Client: The target is a pyridoxamine 5'-phosphate oxidase putative domain-containing protein from Actinomycetota.

Target sequence: MAQVIEENGELVIRLSLREKIFALHGNPRAKAVDLIATTESENPWSKEVLRGVRAPGTGIPYLVLLGTMRFKSGKDFTAIYKRGPVRIYEFKAGEFKRWVVSI

Starting antibody Fv: VH: EVQLVESGGGLVQPGGSLRLSCAASGFTSSTYFSNWVRQAPGKGLEWVGQIEPSNFDATTHYAESVKGRFTISRDDSKNSLYLQMNSLKTEDTAVYYCARIDFKNYIFFLYWGQGTTVTVSS VL: DIVMTQTPLSLSVTPGQPASISCKSSQSLYFLGLGNVLNWVLQKPGQSPQRLIYEASNRDSGVPDRFSGSGSGTDFTLKISRVEAEDVGVYYCMQDLDTITFGQGTKLEIK

Structure prediction before any mutation:
């Protein structure tokens, strides 16, 4: 399962080979100084959490959502493997506006 | 139809350097993970390292036994994979295989080359 | 690192008799929604390795149906229902969930 780690001033989502393939993305990285908020949600399969459309990646509603969610002003990276809680990382800069990761 | 061919093996003294190449032909996938795997005489298979697809920033990973001494690179325009081996030790003596994991039509394919022999000896 | 442990390390089998090889991983190879990421690889004498089984139980193209894989999580088994002379070689379990690691190998010989 995807894990968020910190190394050398960066936050990294550590993905397995299979996760990278099904996300069509390598390990997402962001500068730790660019993190502006961390929140949690018990219901990640809601419009309150998920935004945009999946492009690219793999998704089965309520089971897995792994990859990029694109919307008008940017994109989020998601690694959601269950109905349970997620942690939401918001960034002021970098490739993704947010990461949404199962915990 | 598809083929991986390793080259660049040979005899080298301890502390020396050698560069291996793996040329790919007949492949149509652009998303693939390339690996070096070695086999010492009379021993089992040992993973050496991996390079990710170029669209995943070609990130590299190494076995602990070779970190800092070996460097993997790729050149997609030449369909080639490279292994730069520095500070060679006698325990690096092995047949070196390139092994490629392709993802195509939701199926993972595993391909192997024929191997190239590296001998590290005084 | 995901450690792969095979047993036995050597088998001597009469032709036509079954063979069974066990592989245990140090952590689960199950990837939710995508299956168990375990492969079985055969290296025949003087040849490069070749994959027999992927995702624990799927035979690769051209692999005879006498080869079957089973198991889930951390415990996996390769079975050969009737060993033939061309089956000699070294069998490895291999995970490619996170990088690649191999078991120690099981040498299959005909007695």
């Amino acid at each position: 399962m995807a894990q968020v780690i910190e190394e050398n001033g960066e936050l990294v989502i550590r993905l397995s080979l299979r996760e990278k393939i099904f996300a069509l993305h390598g390990n997402p990285r962001a500068k730790a100084v660019d993190l502006i908020a961390t929140t949690e949600s018990e219901n990640p399969w809601s419009k309150e959490v998920l935004r945009g459309v999946r492009a690219p990646g793999t998704g089965i509603p309520y089971l897995v959502l792994l990859g990029t969610m694109r919307f008008k002003s940017g994109k989020d990276f998601t690694a959601i493997y269950k109905r349970g809680p997620v942690r939401i990382y918001e960034f002021k800069a970098g490739e993704f506006k947010r990461w949404v990761v199962s915990i | 139809e598809v083929q991986l061919v390793e080259s660049g093996g040979g005899l080298v003294q301890p502390g020396g350097s050698l560069r291996l190449s793996c040329a790919a032909s007949g492949f149509t996938s652009s998303t693939y993970f390339s690996n070096w795997v070695r086999q010492a005489p009379g021993k089992g298979l040992e993973w050496v390292g991996q390079i990710e697809p170029s669209n995943f920033d070609a990130t590299t990973h190494y076995a602990e036994s070779v970190k800092g001494r070996f460097t993997i690179s790729r050149d997609d325009s030449k369909n080639s994979l490279y292994l730069q081996m520095n500070s060679l030790k006698t325990e690096d003596t092995a047949v070196y295989y390139c092994a490629r994991i392709d993802f195509k039509n939701y199926i993972f394919f595993l391909y192997w080359g024929q191997g190239t022999t590296v001998t590290v000896s005084s | 690192d995901i450690v792969m442990t095979q047993t036995p390390l050597s088998l001597s089998v009469t032709p036509g008799q079954p063979a069974s090889i066990s592989c245990k991983s140090s952590q689960s190879l199950y990837f939710l929604g995508l299956g168990n990421v375990l492969n079985w690889v055969l290296q025949k004498p003087g040849q490069s390795p070749q994959r027999l089984i992927y995702e624990a139980s799927n035979r690769d193209s051209g692999v005879p149906d006498r080869f079957s894989g089973s198991g889930s999580g951390t415990d996996f088994t390769l079975k050969i229902s009737r060993v033939e002379a061309e089956d000699v070689g070294v069998y490895y379990c291999m995970q490619d969930l996170d990088t690649i690691t191999f078991g120690q190998g099981t040498k299959l010989e005909i007695k």

Consultant: All structures and binding changes here are computed predictions, not laboratory measurements.

Client: Numbering each chain sequentially, with H: for heavy, L: for light and no prefix for the target, what does H:F56→Y do?

Consultant: H:F56, in CDR-H2, rests against K20, L24, H25 and G26. Predicted affinity is essentially unchanged, so the start remains the incumbent, the best design so far. Tyrosine keeps those contacts and adds a hydrogen bond to the K20 backbone, without evident benefit.

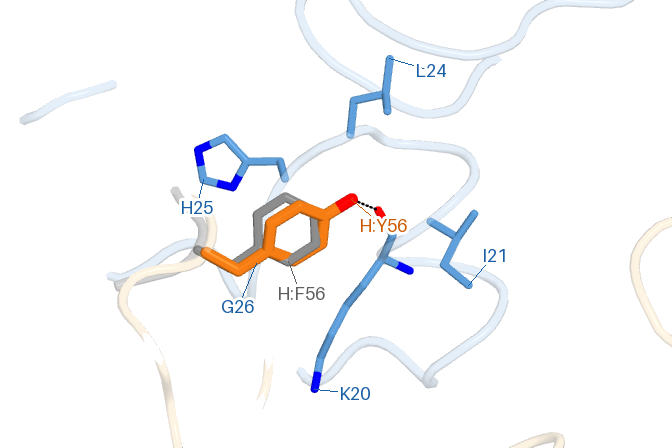
H:F56→Y beside K20, L24, H25 and G26, with the old side chain gray, the new one orange and target residues blue. Each close-up shows one of several predicted models, with close polar atoms joined by dashes; the text counts only contacts that most of the models share.

Client: What about H:F56→K, replacing that same ring?

Consultant: It scores below the incumbent. The model cannot place this design reliably, so I can only infer that the patch prefers an aromatic ring to a positive charge near K20.

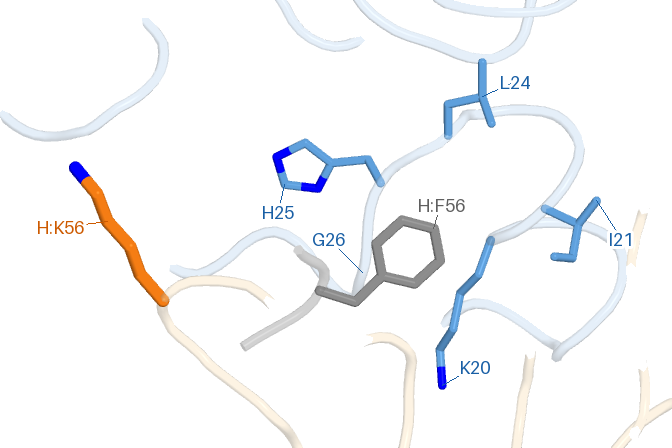
H:F56→K laid onto the earlier design's pose, near K20, L24 and H25.

Client: And H:F103→Y, in CDR-H3?

Consultant: H:F103 lies against I21 and F22 on a target helix. The design scores level with the incumbent and is set aside. Tyrosine touches the same pair, so its hydroxyl seems merely tolerated.

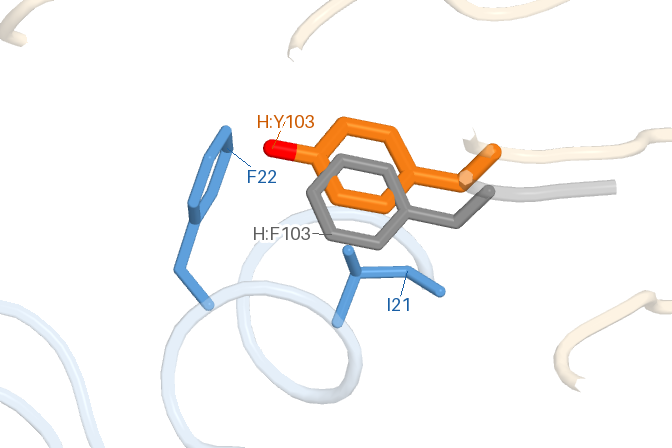
H:F103→Y beside I21 and F22.

Client: How does H:F108→L fare?

Consultant: This CDR-H3 ring contacts R18, I21 and F22. Predicted affinity increases greatly, making this design the incumbent. Leucine keeps R18 and I21, while H:F103 reaches L24, H:Y106 meets F22, and L:D96 gains a backbone hydrogen bond to R18. The smaller side chain probably lets neighboring residues settle around the helix.

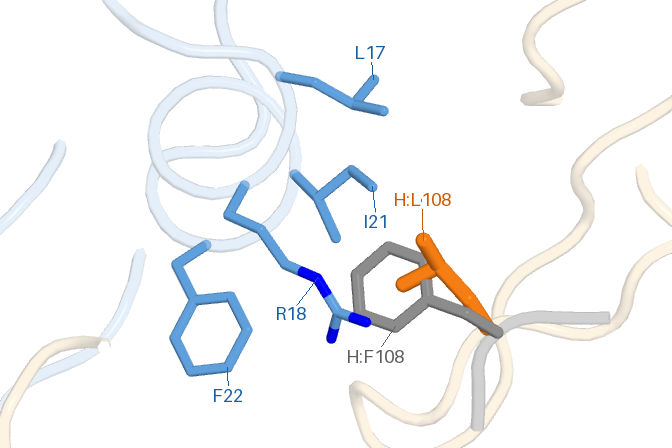
H:F108→L among L17, R18, I21 and F22.

Client: What happens with L:D96→N?

Consultant: L:D96, in CDR-L3, holds R18 through that hydrogen bond and a salt bridge. The design scores far below the incumbent. Asparagine only grazes L17 and R18, and L:D98 loses its hydrogen bond to the L17 backbone. Since the shape is similar, the missing charge is the likely cause.

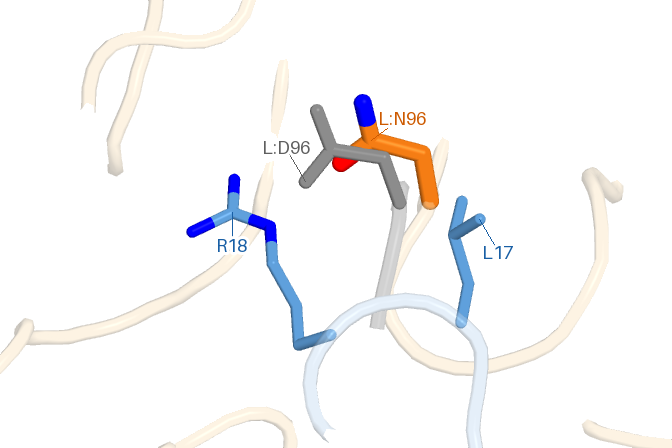
L:D96→N beside L17 and R18.

Client: And L:V37→A together with L:T99→D?

Consultant: L:V37, in CDR-L1, sits against R18, while L:T99, in CDR-L3, just brushes L17. The pair outperforms the incumbent in silico, and both are carried forward. Their own contacts stay similar, but H:F103 and H:L108 pick up F22, L:L32 trades V64 for K82, and L:D98 loses its bond to L17. Alanine may leave more room around R18, though neither substitution is tested alone.

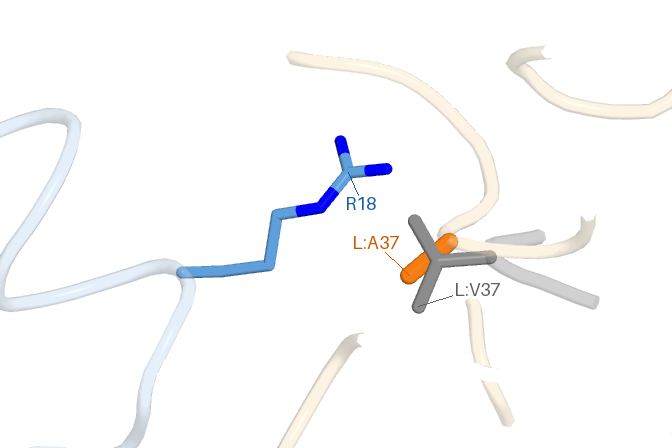
L:V37→A beside R18.

Client: What of L:L32→H with L:E55→Q?

Consultant: L:L32, in CDR-L1, touches M1, Y81 and K82, and L:E55, in CDR-L2, forms a salt bridge with R18. Predicted affinity holds steady, and the incumbent stays. Histidine keeps only Y81, glutamine hardly reaches R18, and L:L34 gains I60. This salt bridge appears more dispensable than that of L:D96.

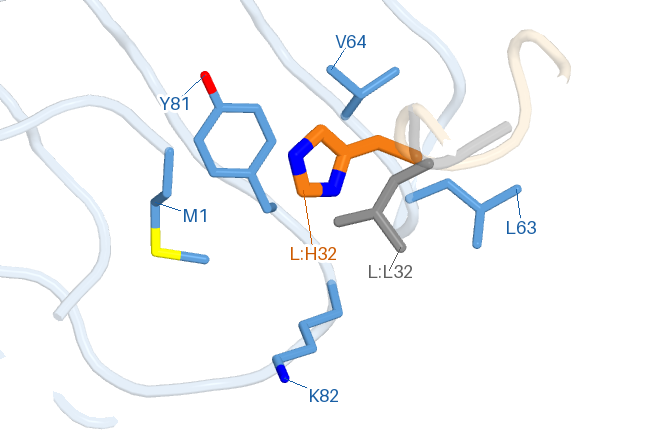
L:L32→H near M1, Y81 and K82.

Client: What does L:D96→S do, where aspartate pairs with R18?

Consultant: Predicted affinity is lower. Serine makes little contact with L17 or R18, and H:L108 loses R18 and F22. L:F31 gains Y81 and L:L34 a backbone hydrogen bond to R18, but these apparently cannot replace the charge pair.

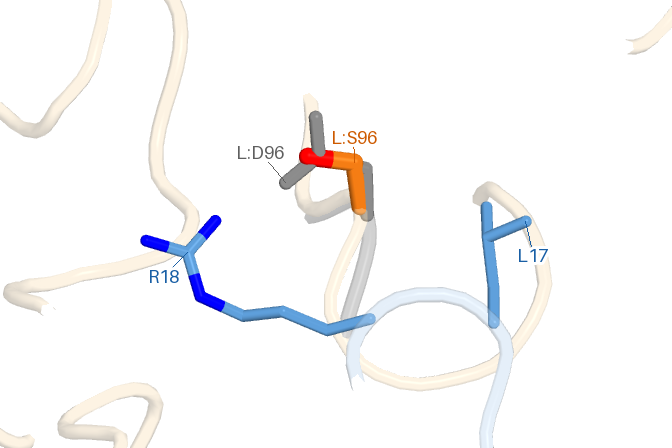
L:D96→S beside L17 and R18.

Client: How about H:T31→R with L:N36→T?

Consultant: Both are peripheral, with H:T31 in CDR-H1 skimming L24 and L:N36 in CDR-L1 skimming R18. The design roughly ties with the incumbent and is not kept. The new side chains remain marginal, which may explain the tie, although some packing on F22 and K82 disappears elsewhere.

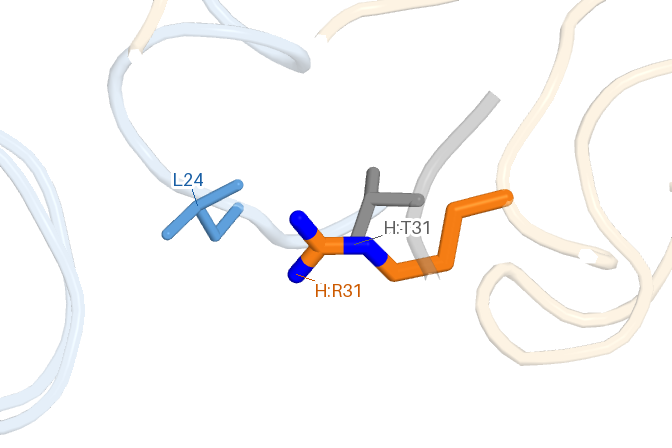
H:T31→R near L24.

Client: And L:D96→L, exchanging the acid that holds R18 for a hydrophobic residue?

Consultant: By the model, it is less likely to bind. Leucine scarcely meets L17 or R18, and H:L108 again loses R18 and F22, despite new CDR-L1 contacts. Hydrophobic bulk seems no substitute for negative charge here.

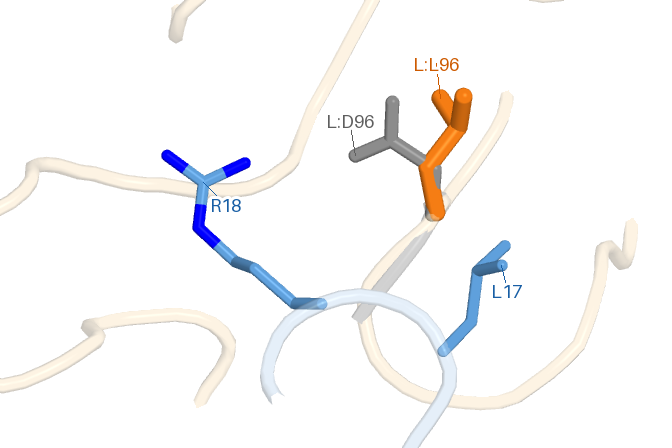
L:D96→L beside L17 and R18.

Client: What if H:F103→Y comes with L:I100→L?

Consultant: H:F103 now covers I21, F22 and L24, while L:I100, in CDR-L3, lies at the edge of L17. Predicted affinity hardly moves, so the incumbent stands. Both replacements keep those contacts, as conservative changes often do, though H:L108 slips off F22.

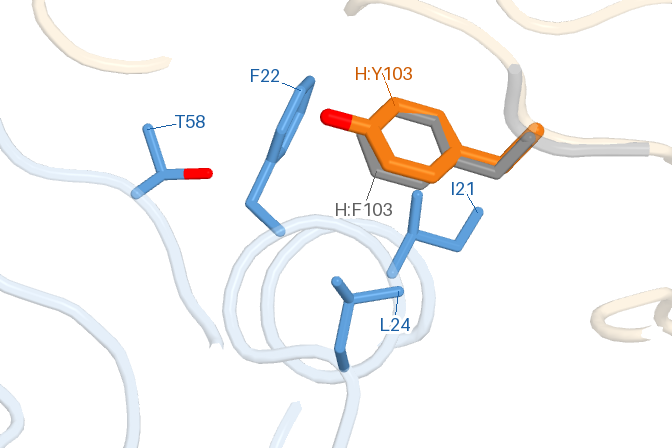
H:F103→Y among I21, F22, L24 and T58.

Client: And H:I101→L with L:F31→E?

Consultant: H:I101, in CDR-H3, lightly touches L17 and I21, and L:F31, in CDR-L1, lies across R18, E19 and F22. This design underperforms in silico. H:L101 brushes only L17, while the glutamate hydrogen-bonds to S16 but sits near the negative E19. H:F103 loses F22 and L24, and H:H61 its hydrogen bond to K20. Repulsion and lost ring packing are plausible causes, though the two substitutions cannot be separated.

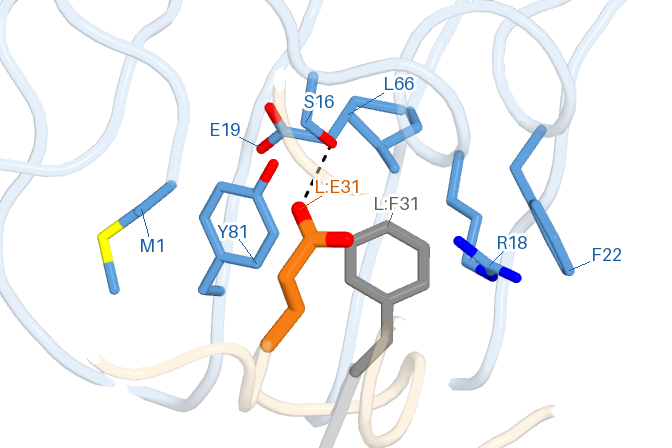
L:F31→E near S16, R18, E19 and F22.

Client: What comes of L:A37→R with L:L97→I?

Consultant: Both original residues touch R18, and the L:L97 backbone, in CDR-L3, hydrogen-bonds to S16, L17 and R18. Predicted affinity decreases sharply. Isoleucine keeps the backbone bonds but loses the R18 packing, the arginine puts positive charge against R18, and contacts with F22 and T58 drop away elsewhere. Repulsion probably contributes, and isoleucine's branching may too.

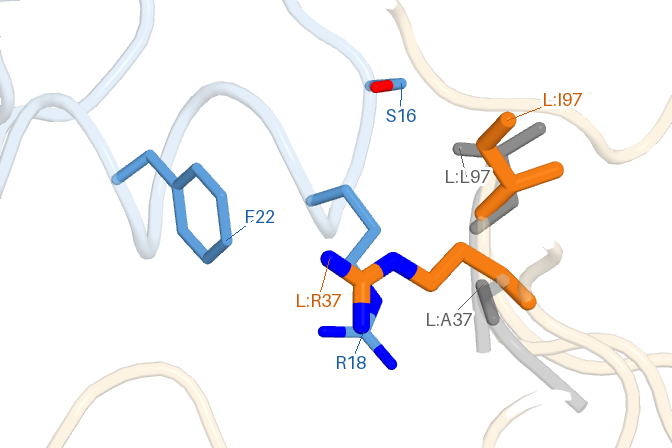
L:L97→I and L:A37→R near S16, R18 and F22.

Client: And L:L34→Y with L:D96→K?

Consultant: L:L34, in CDR-L1, leans on F22 and T58, while L:D96 pairs with R18. The model finds this design much less likely to bind and offers no trustworthy arrangement of the complex. Reversing the charge beside R18 is a likely problem, given the other L:D96 variants, but the larger tyrosine could also interfere.

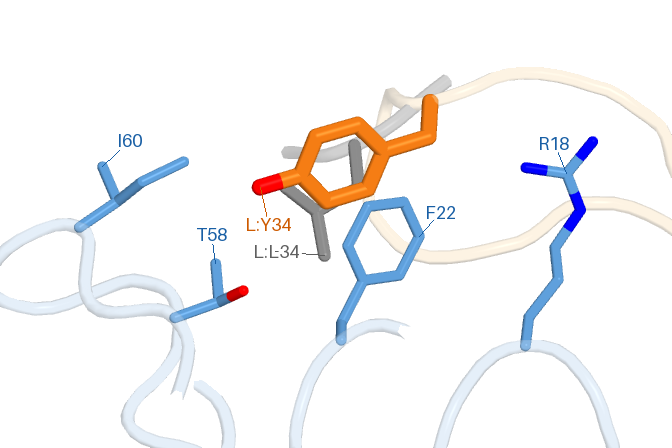
L:L34→Y with R18, F22, T58 and I60.

Client: How does H:F103→Y do with L:L32→T?

Consultant: H:F103 contacts I21, F22 and L24, and L:L32 contacts M1, Y81 and K82. The design scores above the incumbent and replaces it. Tyrosine keeps the same partners, while threonine touches L63 and K82. L:F31 gains Y81, L:L34 gains I60, and H:L108 loses F22. Tyrosine's earlier neutrality hints that the smaller threonine helps CDR-L1 settle, but no design isolates it.

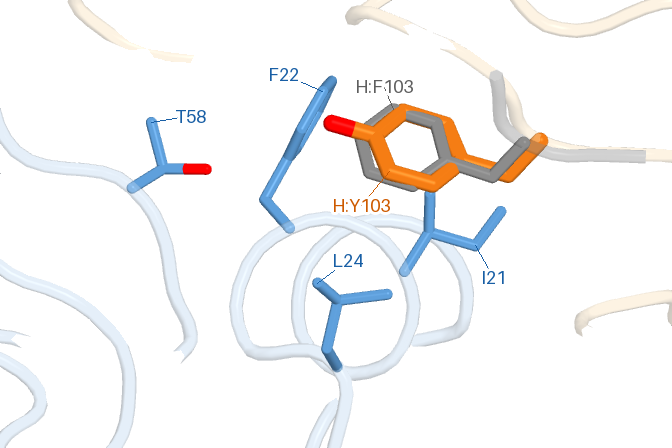
H:F103→Y beside I21, F22, L24 and T58.

Client: What about L:F31→Q with L:N36→E?

Consultant: L:F31 now spans R18, E19, F22, L66 and Y81, whereas L:N36 only grazes R18. Predicted affinity is far lower. Glutamine retains just E19, with a hydrogen bond, and the glutamate stays marginal. CDR-H3 gains contacts with I21, R54 and T58, but H:H61 loses K20, H:L108 loses R18, and L:T32 loses L63. Removing the ring probably matters, although it again comes with a second substitution.

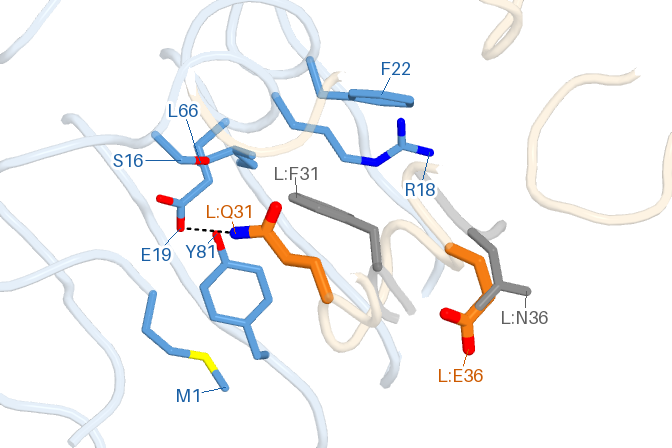
L:F31→Q and L:N36→E near R18, E19, F22, L66 and Y81.

Client: Which design ranks highest overall?

Consultant: The one carrying H:F103→Y, H:F108→L, L:L32→T, L:V37→A and L:T99→D. Its predicted affinity is far higher than the start's, and its interface is modelled with confidence.

Its sequence: VH: EVQLVESGGGLVQPGGSLRLSCAASGFTSSTYFSNWVRQAPGKGLEWVGQIEPSNFDATTHYAESVKGRFTISRDDSKNSLYLQMNSLKTEDTAVYYCARIDYKNYILFLYWGQGTTVTVSS VL: DIVMTQTPLSLSVTPGQPASISCKSSQSLYFTGLGNALNWVLQKPGQSPQRLIYEASNRDSGVPDRFSGSGSGTDFTLKISRVEAEDVGVYYCMQDLDDITFGQGTKLEIK

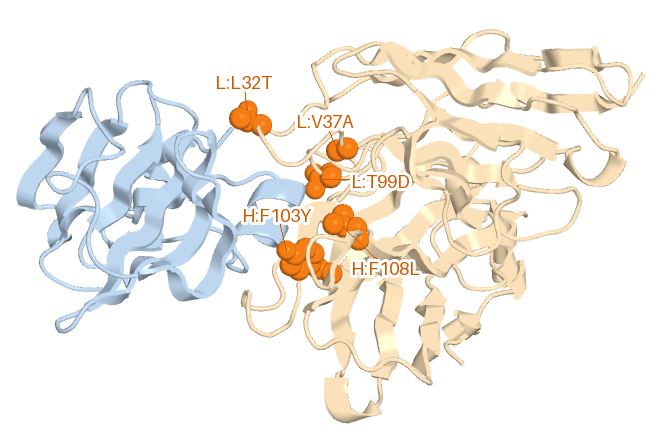
The whole final complex, with the target pale blue, the binder pale orange and side chains that differ from the start as orange spheres.

Client: So what does this target want from a binder?

Consultant: The predictions favor a close fit around the helix from L17 to F22, centered on R18. That arginine pairs with aspartate at L:96 and, apparently less critically, glutamate at L:55, while the L:L97 backbone holds S16 through R18. H:E52 and H:H61 engage K20, and L:D98 pairs with R14.

Around these polar contacts, the model favors aromatic rings: phenylalanine at L:31, and phenylalanine or tyrosine at H:56 and H:103. It strongly prefers leucine to phenylalanine at H:108. Alanine at L:37 and threonine at L:32 also look suitable, on evidence from paired substitutions. The predictions argue against removing the charge at L:96, replacing the L:31 ring with a polar side chain, or placing positive charge next to R18 or K20.